User: What is the target, and where does the antibody sit on it?

Advisor: It is the N-terminal MTTase domain of RimO, the ribosomal protein uS12 methylthiotransferase of Geobacter sulfurreducens. The site spans several helices and the neighbouring loops and strands. All structures and outcomes here are predictions, with no experimental measurements behind them.

User: The target sequence is: EKVSMVSLGCPKNLVDAEVMLGRLAKDRYEITTDEREADIIIVNTCSFIKEAKQESIDTILDLADRKQDGRCRLLIVTGCLPQRYQEELARELPEVDIFVGTGDYPRIAEIIEEKSS

The starting antibody Fv, numbered sequentially along each chain, is: VH: QVQLVQSGAEVKKPGSSVKVSCKASGGTFRSYIFSWVRQAPGQGLEYLGYIALLFDIIRYNQKFKGRVTITADKSTSTAYMELSSLRSEDTAVYYCARDEEGDEGGGYFYYWGQGTMVTVSS VL: DVVMTQSPLSLPVTLGQPASISCRSSQSLLKFDGDIMLYWFQQRPGQSPRRLIYKASNRDSGVPDRFSGSGSGTDFTLKISRVEAEDVGVYYCMQSLYSPNTFGQGTKLEIK

In silico complex, binder last:
């Protein structure tokens, strides 16, 4: 399966994105930069300021369209936004399949496997 | 005892716009999702879009591309749907609906307004 | 858009007899977390729609237990075990997994 990651916001998010990509590449996943070819899309978010929160939400909505016009079967939102707002986000963003908080980055491959049935 | 009370019936000419209001009472307004659905006479239900108020998310059915605008005024607990460039086929009853409280429930389309008849005729 | 197809579109039923309404989606409505994003609504004559069933099989509070929903994937059924006069109306299925939300054509239930 192909995984694409879109990382938003601060330098810490870039480091966290590299950790998650490293874990996924070590497992059975192929990393791609083409969201239209990805089976799994991960949006790594920041929520510390209003502009970053809105950018994160806009990006999630844009990438959710890949579930109908692309190959996306799993849309995953990671980072600060779900760390703080997971339950509320799940209600307002039904297109998102998995929310992963900042403490769970090292387990990203396991989380995907556990929830894939 | 959540109630959604919509504005009254309207008769409009082709090419004009209509703005339907949906006032919520009996609960907090700010964290809920308000959806809009219409029903042409003798026809089924058709989804228009929603506004989700906690994160200010607005999504539209692309069928209405640029003609529908959904907004809300948190100070008056009122959601709005405006449909522009009206045509005779836009004649319908327009409904607002709100999601259920809590995450363990069913979510969407739980509370419904009484409907607003919009008639477009020349 | 996900196409929702109901069958039958007109359903005359004798009081006290069972009724069954089919709904088929053009795509699976099974969400990754196991929820099935299929809903049933009842619209009595002259009234707003009322949600009956959420997530395929969960009956809303205040909905009589003679109503039940079932199905998975793309095939769904609303059953009424014993039809009563108050059940007259139009029944709609709806999916909420894909944008835009889409409704079936409706099934008009009438007492013969």
């Amino acid at each position: 399966e192909k995984v694409s990651m879109v990382s938003l916001g601060c330098p810490k998010n870039l480091v966290d994105a590299e950790v998650m990509l490293g874990r996924l590449a070590k497992d059975r996943y192929e990393i791609t930069t083409d969201e239209r070819e990805a089976d799994i899309i991960i949006v790594n978010t920041c929520s510390f300021i209003k502009e970053a929160k809105q950018e994160s939400i806009d990006t999630i909505l844009d990438l959710a369209d890949r579930k109908q016009d692309g190959r996306c079967r799993l849309l995953i939102v990671t980072g600060c936004l779900p760390q703080r707002y997971q339950e509320e986000l799940a209600r307002e963003l039904p297109e998102v399949d998995i929310f992963v908080g900042t403490g769970d980055y090292p387990r990203i491959a396991e989380i995907i496997e556990e929830k894939s049935s | 005892q959540v109630q959604l009370v919509q504005s009254g019936a309207e008769v409009k000419k082709p090419g004009s716009s209509v703005k339907v209001s949906c006032k919520a009472s009996g609960g907090t307004f700010r964290s809920y999702i308000f959806s809009w659905v219409r029903q042409a006479p003798g026809q089924g239900l058709e989804y228009l879009g929603y506004i989700a108020l906690l994160f200010d998310i607005i999504r539209y059915n692309q069928k209405f591309k640029g003609r529908v605008t959904i907004t809300a005024d948190k100070s008056t607990s009122t959601a709005y749907m405006e449909l522009s460039s009206l045509r005779s086929e836009d004649t319908a009853v327009y409904y607002c609906a709100r999601d259920e409280e809590g995450d363990e429930g069913g979510g969407y389309f739980y509370y419904w307004g009484q409907g607003t008849m919009v008639t477009v005729s020349s | 858009d996900v196409v929702m197809t109901q069958s039958p579109l007109s359903l005359p039923v004798t009081l006290g007899q069972p009724a069954s309404i089919s709904c088929r989606s053009s795509q699976s409505l099974l969400k990754f977390d196991g929820d099935i994003m299929l809903y049933w609504f009842q619209q009595r004559p002259g009234q707003s729609p009322r949600r009956l069933i959420y997530k395929a099989s969960n009956r809303d509070s205040g909905v009589p237990d003679r109503f039940s929903g079932s199905g998975s994937g793309t095939d769904f059924t609303l059953k009424i075990s014993r039809v009563e006069a108050e059940d007259v109306g139009v029944y709609y299925c709806m999916q909420s997994l894909y944008s835009p939300n889409t409704f079936g054509q409706g099934t008009k239930l009438e007492i013969k």

The first mutant changes heavy isoleucine 33 to valine and heavy tyrosine 108 to proline. Ile33 rests against target Glu92, while Tyr108 touches target Pro94 and hydrogen-bonds to the backbone of target Arg91. What do you predict for complex formation?

Advisor: It is predicted to be about the same, so the start remains the running best. Heavy Val33 still reaches Glu92. Heavy Pro108 loses the tyrosine's contacts, but a new backbone hydrogen bond from heavy Ser31 to Arg91 may compensate.

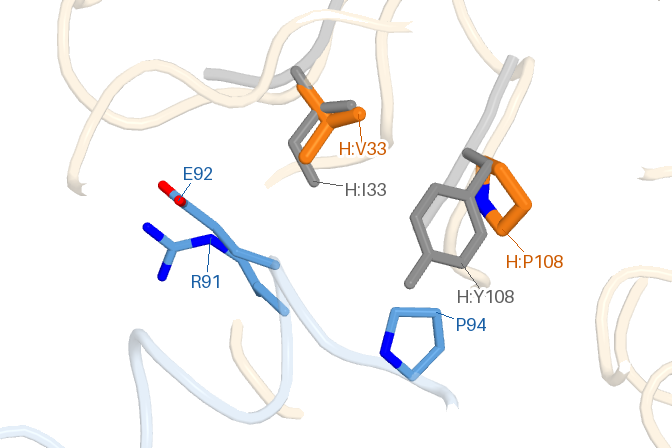
Heavy isoleucine 33 to valine and tyrosine 108 to proline, with old side chains gray, new ones orange, and target Arg91, Glu92 and Pro94 blue. Here and below, any dashes link polar atoms that lie close in one sampled model; the text follows the consensus of the predictions, so the two can differ.

User: Take heavy alanine 52 to glycine, heavy leucine 54 to phenylalanine and light aspartate 33 to asparagine. In CDR-H2, Ala52 touches target Glu92, and Leu54 touches target Glu88 while its backbone bonds to Glu92. Light Asp33 has no lasting contact. Would you expect these to help?

Advisor: Yes, they should help, and all three enter the running best. Heavy Phe54 keeps the leucine's contacts and adds target Tyr85. Heavy Gly52 only grazes Glu92, but the backbone of heavy Leu53 now hydrogen-bonds to it. Removing a methyl may let the loop settle around the carboxylate. Light Asn33 stays out of contact, though no substitution is tested alone.

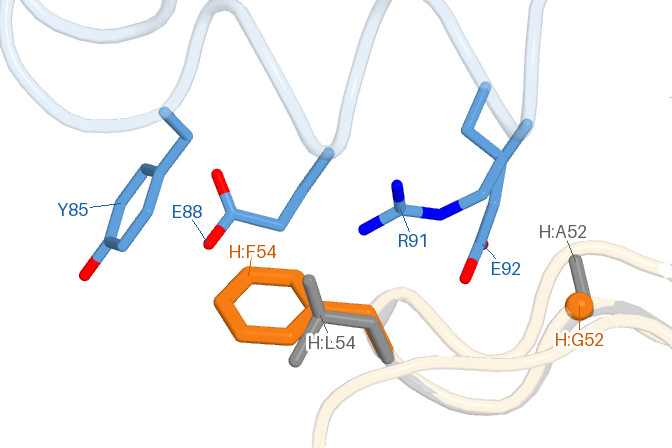
Heavy leucine 54 to phenylalanine and alanine 52 to glycine, with target Tyr85, Glu88, Arg91 and Glu92.

User: Is heavy phenylalanine 54 to leucine, with light leucine 97 to serine, likely to strengthen binding? The ring lies against target Tyr85 and Glu88, and Leu97 brushes target Glu95.

Advisor: No, the prediction is neutral, and the running best stands. Heavy Leu54 loses Tyr85 but keeps Glu88 and its backbone bond. Light Ser97 has no stable contact, and heavy Tyr108 leaves target Pro94. This suggests that the ring at heavy 54 is dispensable.

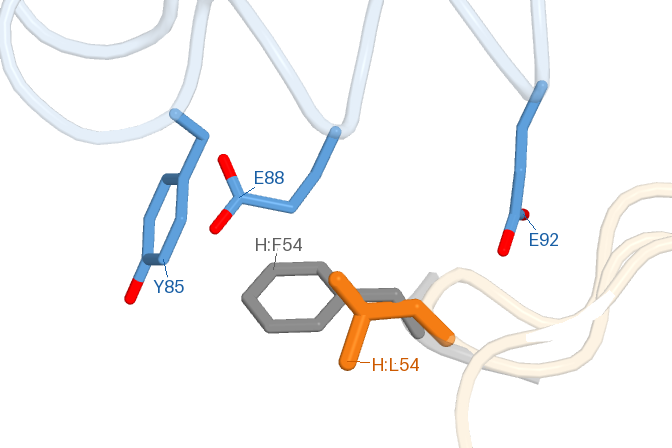
Heavy phenylalanine 54 to leucine, with target Tyr85, Glu88 and Glu92.

User: Next come heavy phenylalanine 55 to proline and light serine 99 to threonine. Phe55 nestles among target Lys53, Ile57, Tyr85, Glu88, Leu89 and Glu92, with a backbone bond to Glu92. The Ser99 backbone bonds to target Gln68. Is binding up, down or flat?

Advisor: Far down in the prediction, so neither is kept. Heavy Pro55 touches only Leu89, heavy residues 53 to 55 lose their backbone bonds to Glu92, and heavy Ile57 shifts from target Leu61 to Glu92. Light Thr99 bonds to target Glu95 instead of Gln68. Proline is the likelier cause, since it lacks both an aromatic ring and a backbone NH.

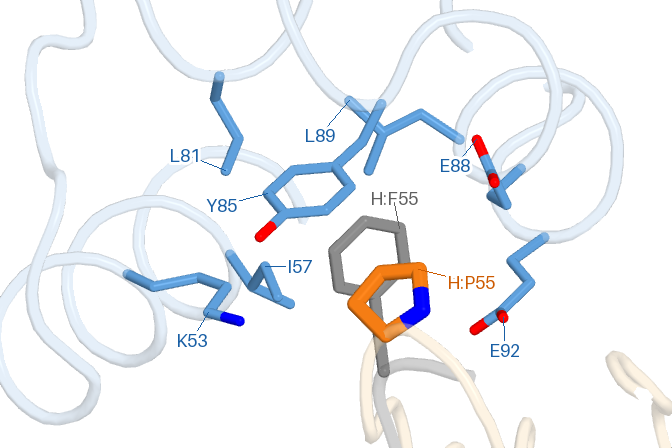
Heavy phenylalanine 55 to proline, with target Lys53, Ile57, Tyr85, Glu88, Leu89 and Glu92.

User: How do heavy isoleucine 57 to histidine and light serine 99 to histidine change affinity? The isoleucine meets target Ile57, Leu61 and Leu93, and the serine has its bond to target Gln68.

Advisor: They probably leave the computed affinity unchanged, and neither is carried forward. Heavy His57 keeps target Ile57 and hydrogen-bonds to target Glu92, but leaves the leucines, while heavy Leu53 and Phe55 lose their backbone bonds to Glu92. Light His99 only skims target Gln68 and Glu95. The new bond may offset the losses.

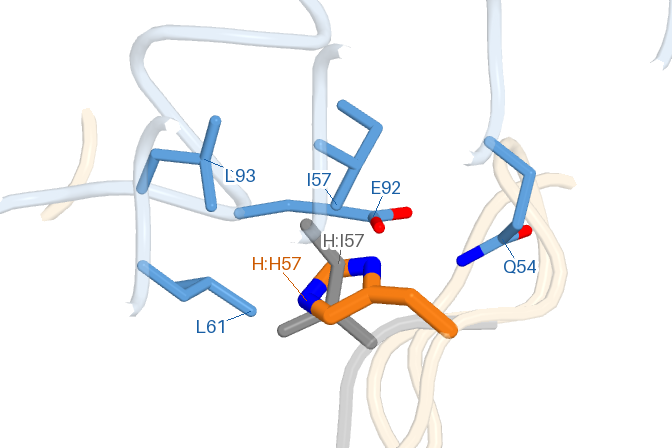
Heavy isoleucine 57 to histidine, with target Ile57, Leu61, Glu92 and Leu93.

User: Predict the outcome of heavy glycine 52 to lysine, heavy phenylalanine 55 to glutamate and light serine 99 to glutamine. Gly52 grazes target Glu92, Phe55 fills the pocket around target Leu89, and Ser99 bonds to target Gln68.

Advisor: Complex formation is predicted to be strongly disfavoured, and the running best stays. No reliable pose emerges, so there are no contacts to read. Lysine may crowd the loop, and glutamate would bring negative charge near target Glu88 and Glu92.

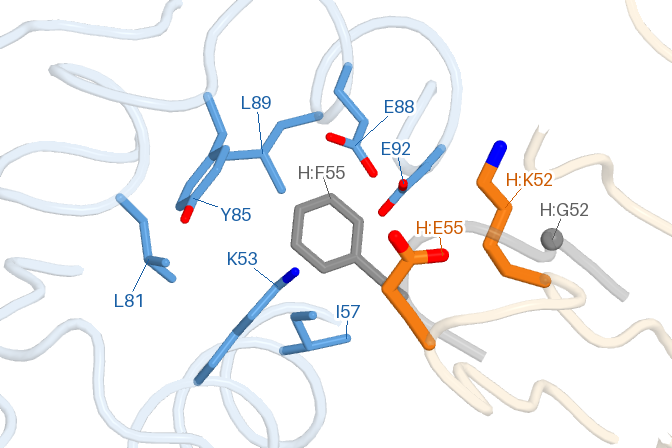
Heavy phenylalanine 55 to glutamate and glycine 52 to lysine, with target Tyr85, Glu88, Leu89 and Glu92.

User: Would you expect heavy arginine 30 to serine and heavy glycine 52 to tyrosine to help engagement? Arg30 has no persistent contact, and Gly52 is just within reach of target Glu92.

Advisor: No, they should hinder it greatly, and both are dropped. The antibody cannot be placed with confidence. Tyrosine plausibly has no room beside Glu92, though losing a positive charge near an acidic surface could also matter.

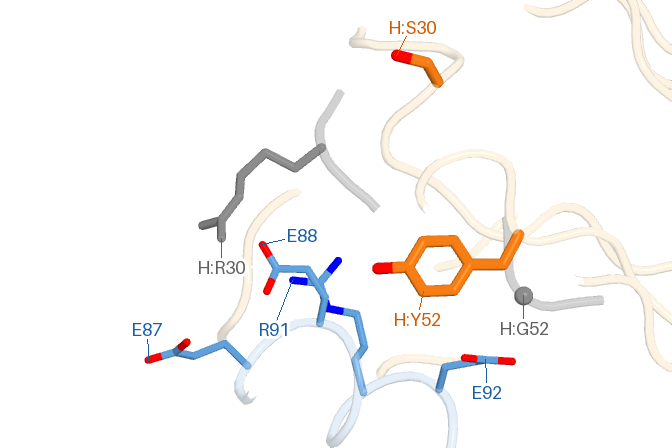
Heavy glycine 52 to tyrosine and arginine 30 to serine, with target Glu87, Glu88, Arg91 and Glu92.

User: Are heavy glycine 52 to glutamine, heavy aspartate 99 to glycine and light serine 99 to aspartate likely to strengthen binding? Respectively, the old residues brush target Glu92, brush target Arg91 and bond to target Gln68.

Advisor: No, they are predicted to weaken it severely, leaving the running best unchanged. The pose is too uncertain to show why. Glutamine could crowd heavy 52, glycine could loosen CDR-H3, and light Asp99 could repel target Glu95.

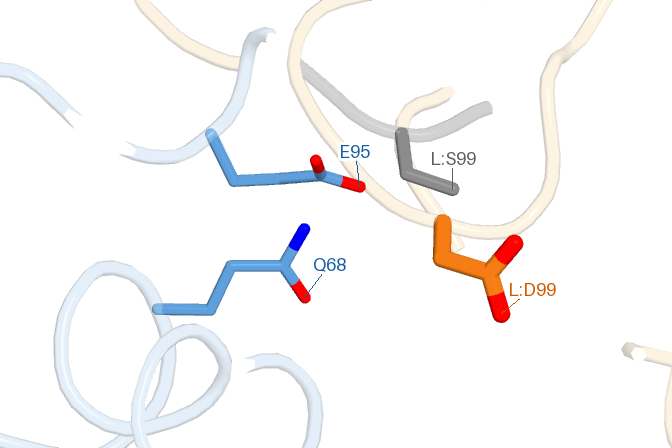
Light serine 99 to aspartate, with target Gln68 and Glu95.

User: Up, down or flat: binding after heavy tyrosine 32 to tryptophan, heavy glycine 52 to proline and light phenylalanine 32 to arginine? Both heavy residues skim target Glu92. Light Phe32 covers target Leu74, Asp97, Ile98, Lys115 and Ser116.

Advisor: Predicted binding is sharply down, with no dependable pose, so nothing is kept. Proline may distort CDR-H2, and arginine may suit the partly hydrophobic patch under light 32 poorly. Their effects cannot be separated from the tryptophan's.

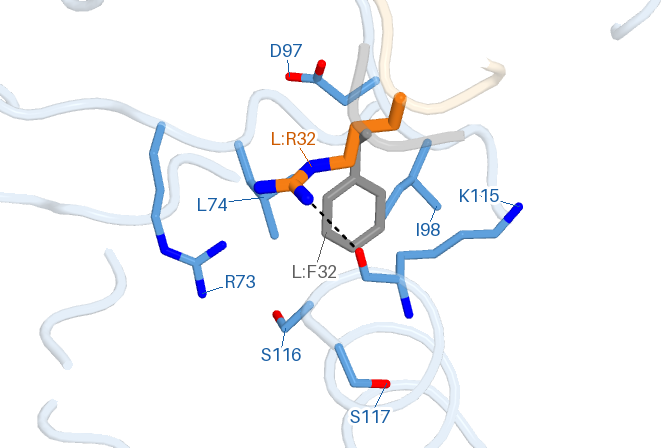
Light phenylalanine 32 to arginine, with target Leu74, Asp97, Ile98, Lys115 and Ser116.

User: How does affinity change with heavy glycine 52 to alanine, heavy phenylalanine 55 to proline and light serine 99 to leucine? Gly52 borders target Glu92, Phe55 sits by target Tyr85 and Leu89, and Ser99 bonds to target Gln68.

Advisor: Modelled affinity falls steeply, and the running best holds. No convincing complex forms. The starting design accommodates alanine at heavy 52, so suspicion falls mainly on Pro55, which also appears in an earlier large loss.

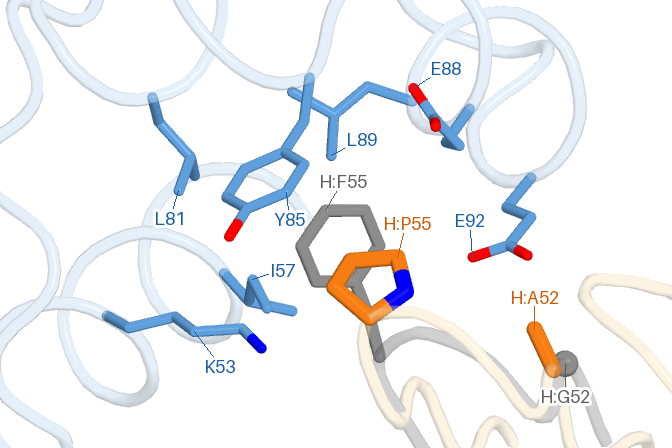
Heavy phenylalanine 55 to proline and glycine 52 to alanine, with target Tyr85, Glu88, Leu89 and Glu92.

User: Predict the effect of heavy glycine 52 to histidine, heavy leucine 53 to asparagine and light tyrosine 98 to glutamate. Gly52 grazes target Glu92, the Leu53 backbone bonds to it, and Tyr98 leans on target Gln68.

Advisor: Complex formation is predicted to be heavily disfavoured, and the mutant is set aside. Its placement is unresolved. Every mutant with something larger than alanine at heavy 52 fares this way, which suggests crowding, although each carries other substitutions too.

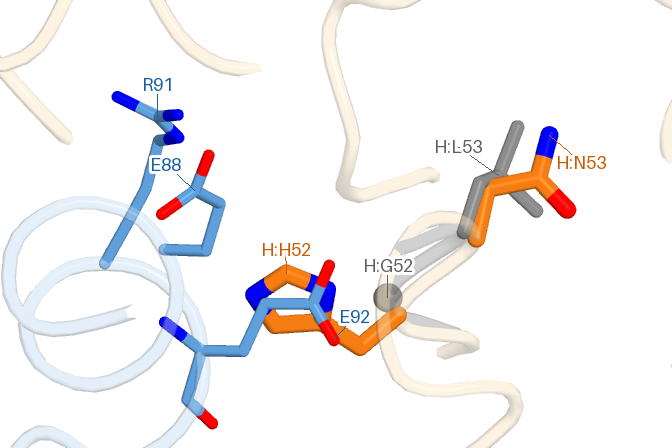
Heavy glycine 52 to histidine and leucine 53 to asparagine, laid onto the running best's pose, with target Glu88, Arg91 and Glu92.

User: Would you expect heavy tyrosine 32 to serine, heavy phenylalanine 55 to tyrosine and light serine 99 to glutamine to help? Tyr32 hardly reaches target Glu92, Phe55 contacts target Ile57, Tyr85, Leu89 and their neighbours, and Ser99 bonds to target Gln68.

Advisor: Yes, they should help, and this becomes the running best. Heavy Tyr55 keeps the backbone bond to Glu92, trades Ile57 and Tyr85 for target Leu81, and hydrogen-bonds to the backbone of target Arg84. Light Gln99 retains the Gln68 bond, and heavy Ser32 has no lasting contact. Heavy Arg59 loses its salt bridge to target Asp65, and heavy Tyr108 leaves target Pro94. The new hydroxyl may contribute, but so may either other substitution.

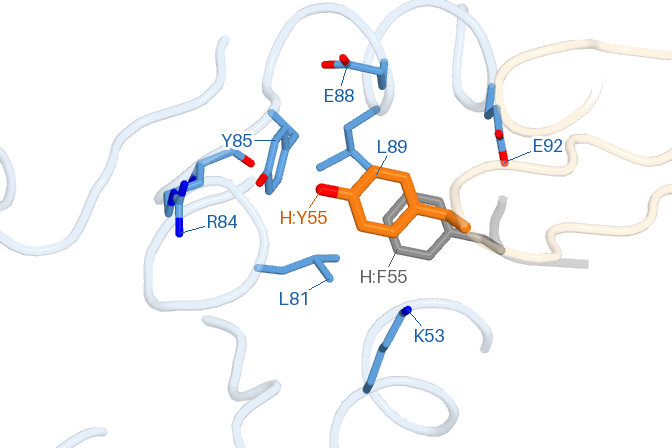
Heavy phenylalanine 55 to tyrosine, with target Lys53, Leu81, Arg84, Leu89 and Glu92.

User: Is heavy serine 31 to tryptophan, with light tyrosine 98 to serine, likely to strengthen binding? Ser31 brushes target Arg91, and Tyr98 rests on target Gln68.

Advisor: No, it is expected to weaken it, so neither is kept. Heavy Trp31 gains target Glu88 and a backbone bond to Arg91. Light Ser98 hydrogen-bonds to Gln68, but light Gln99 loses its own bond there. Losing that bond and the ring's packing may outweigh the additions, though the contacts do not settle it.

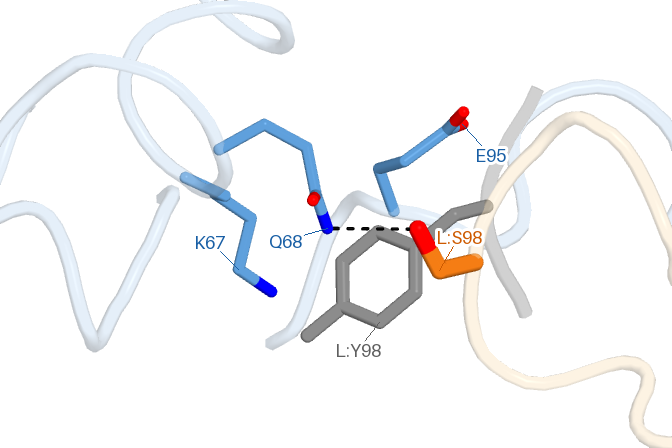
Light tyrosine 98 to serine, with target Lys67, Gln68 and Glu95.

User: Up, down or flat: binding after heavy tyrosine 55 to phenylalanine and heavy isoleucine 57 to threonine? Tyr55 bonds to target Arg84 from its pocket, and the isoleucine touches target Ile57, Leu61, Glu92 and Leu93.

Advisor: Up, by prediction, giving a new running best. Heavy Thr57 keeps Leu61 and Glu92 and adds a hydrogen bond to Glu92. Heavy Phe55 gives up Arg84 but regains target Ile57 and Tyr85. Heavy Arg59 recovers target Asp65, heavy Tyr50 presses against Glu92, and the heavy Gly102 backbone bonds to target Arg91, while light Tyr98 leaves target Gln68. Threonine may be small enough to bond to Glu92 without displacing the loop's backbone, as histidine appears to do.

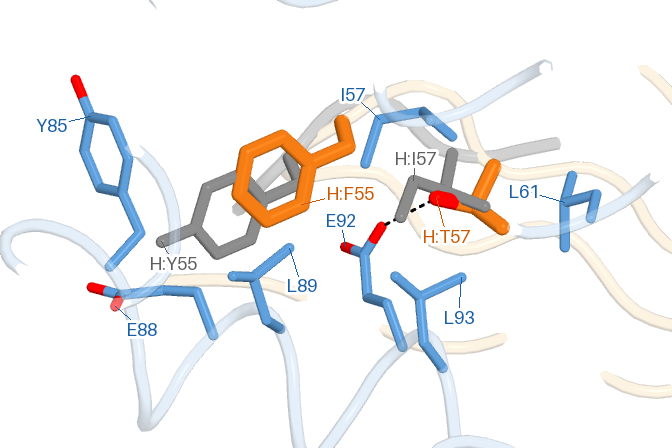
Heavy tyrosine 55 to phenylalanine and isoleucine 57 to threonine, with target Ile57, Leu61, Tyr85, Leu89 and Glu92.

User: Which design is best overall?

Advisor: That last mutant, which has a confidently modelled interface and is predicted to be far better than the start. It carries heavy Ser32, Gly52, Phe54 and Thr57, with light Asn33 and Gln99.

Its sequence is: VH: QVQLVQSGAEVKKPGSSVKVSCKASGGTFRSSIFSWVRQAPGQGLEYLGYIGLFFDTIRYNQKFKGRVTITADKSTSTAYMELSSLRSEDTAVYYCARDEEGDEGGGYFYYWGQGTMVTVSS VL: DVVMTQSPLSLPVTLGQPASISCRSSQSLLKFNGDIMLYWFQQRPGQSPRRLIYKASNRDSGVPDRFSGSGSGTDFTLKISRVEAEDVGVYYCMQSLYQPNTFGQGTKLEIK

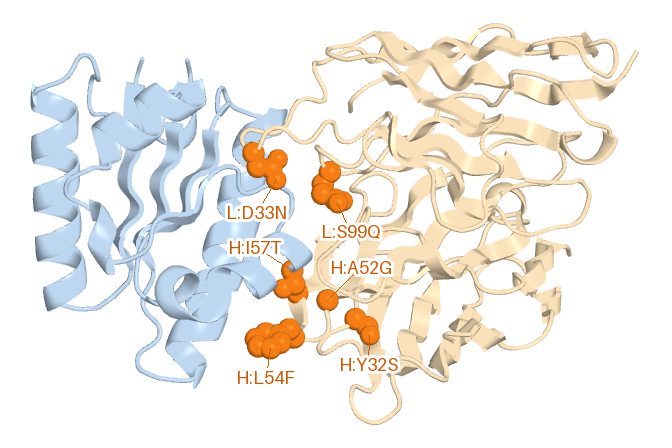
The final complex, with the target pale blue, the antibody pale orange, and side chains that differ from the start as orange spheres.

User: What does this target want from a binder?

Advisor: The predictions favour a CDR-H2 wrapped around target Glu92, with backbone hydrogen bonds from heavy 53 to 55. That goes with glycine at heavy 52, phenylalanine or leucine at 54, phenylalanine or tyrosine at 55, and a small hydrogen-bonding threonine at 57.

Around this core, heavy Ile33 and Tyr50 also meet Glu92, heavy Arg59 pairs with target Asp65 and Glu95, and heavy Asp103 pairs with target Arg91. The light Phe32 ring covers the patch around target Leu74 and Ile98, and serine or glutamine at light 99 offers its backbone to target Gln68. These outer preferences rest mostly on modelled contacts.

The predictions argue against bulk or proline at heavy 52, proline or negative charge at heavy 55 and, more tentatively, removing the rings at light 32 and 98. Because every mutant combines substitutions, each of these is an inference.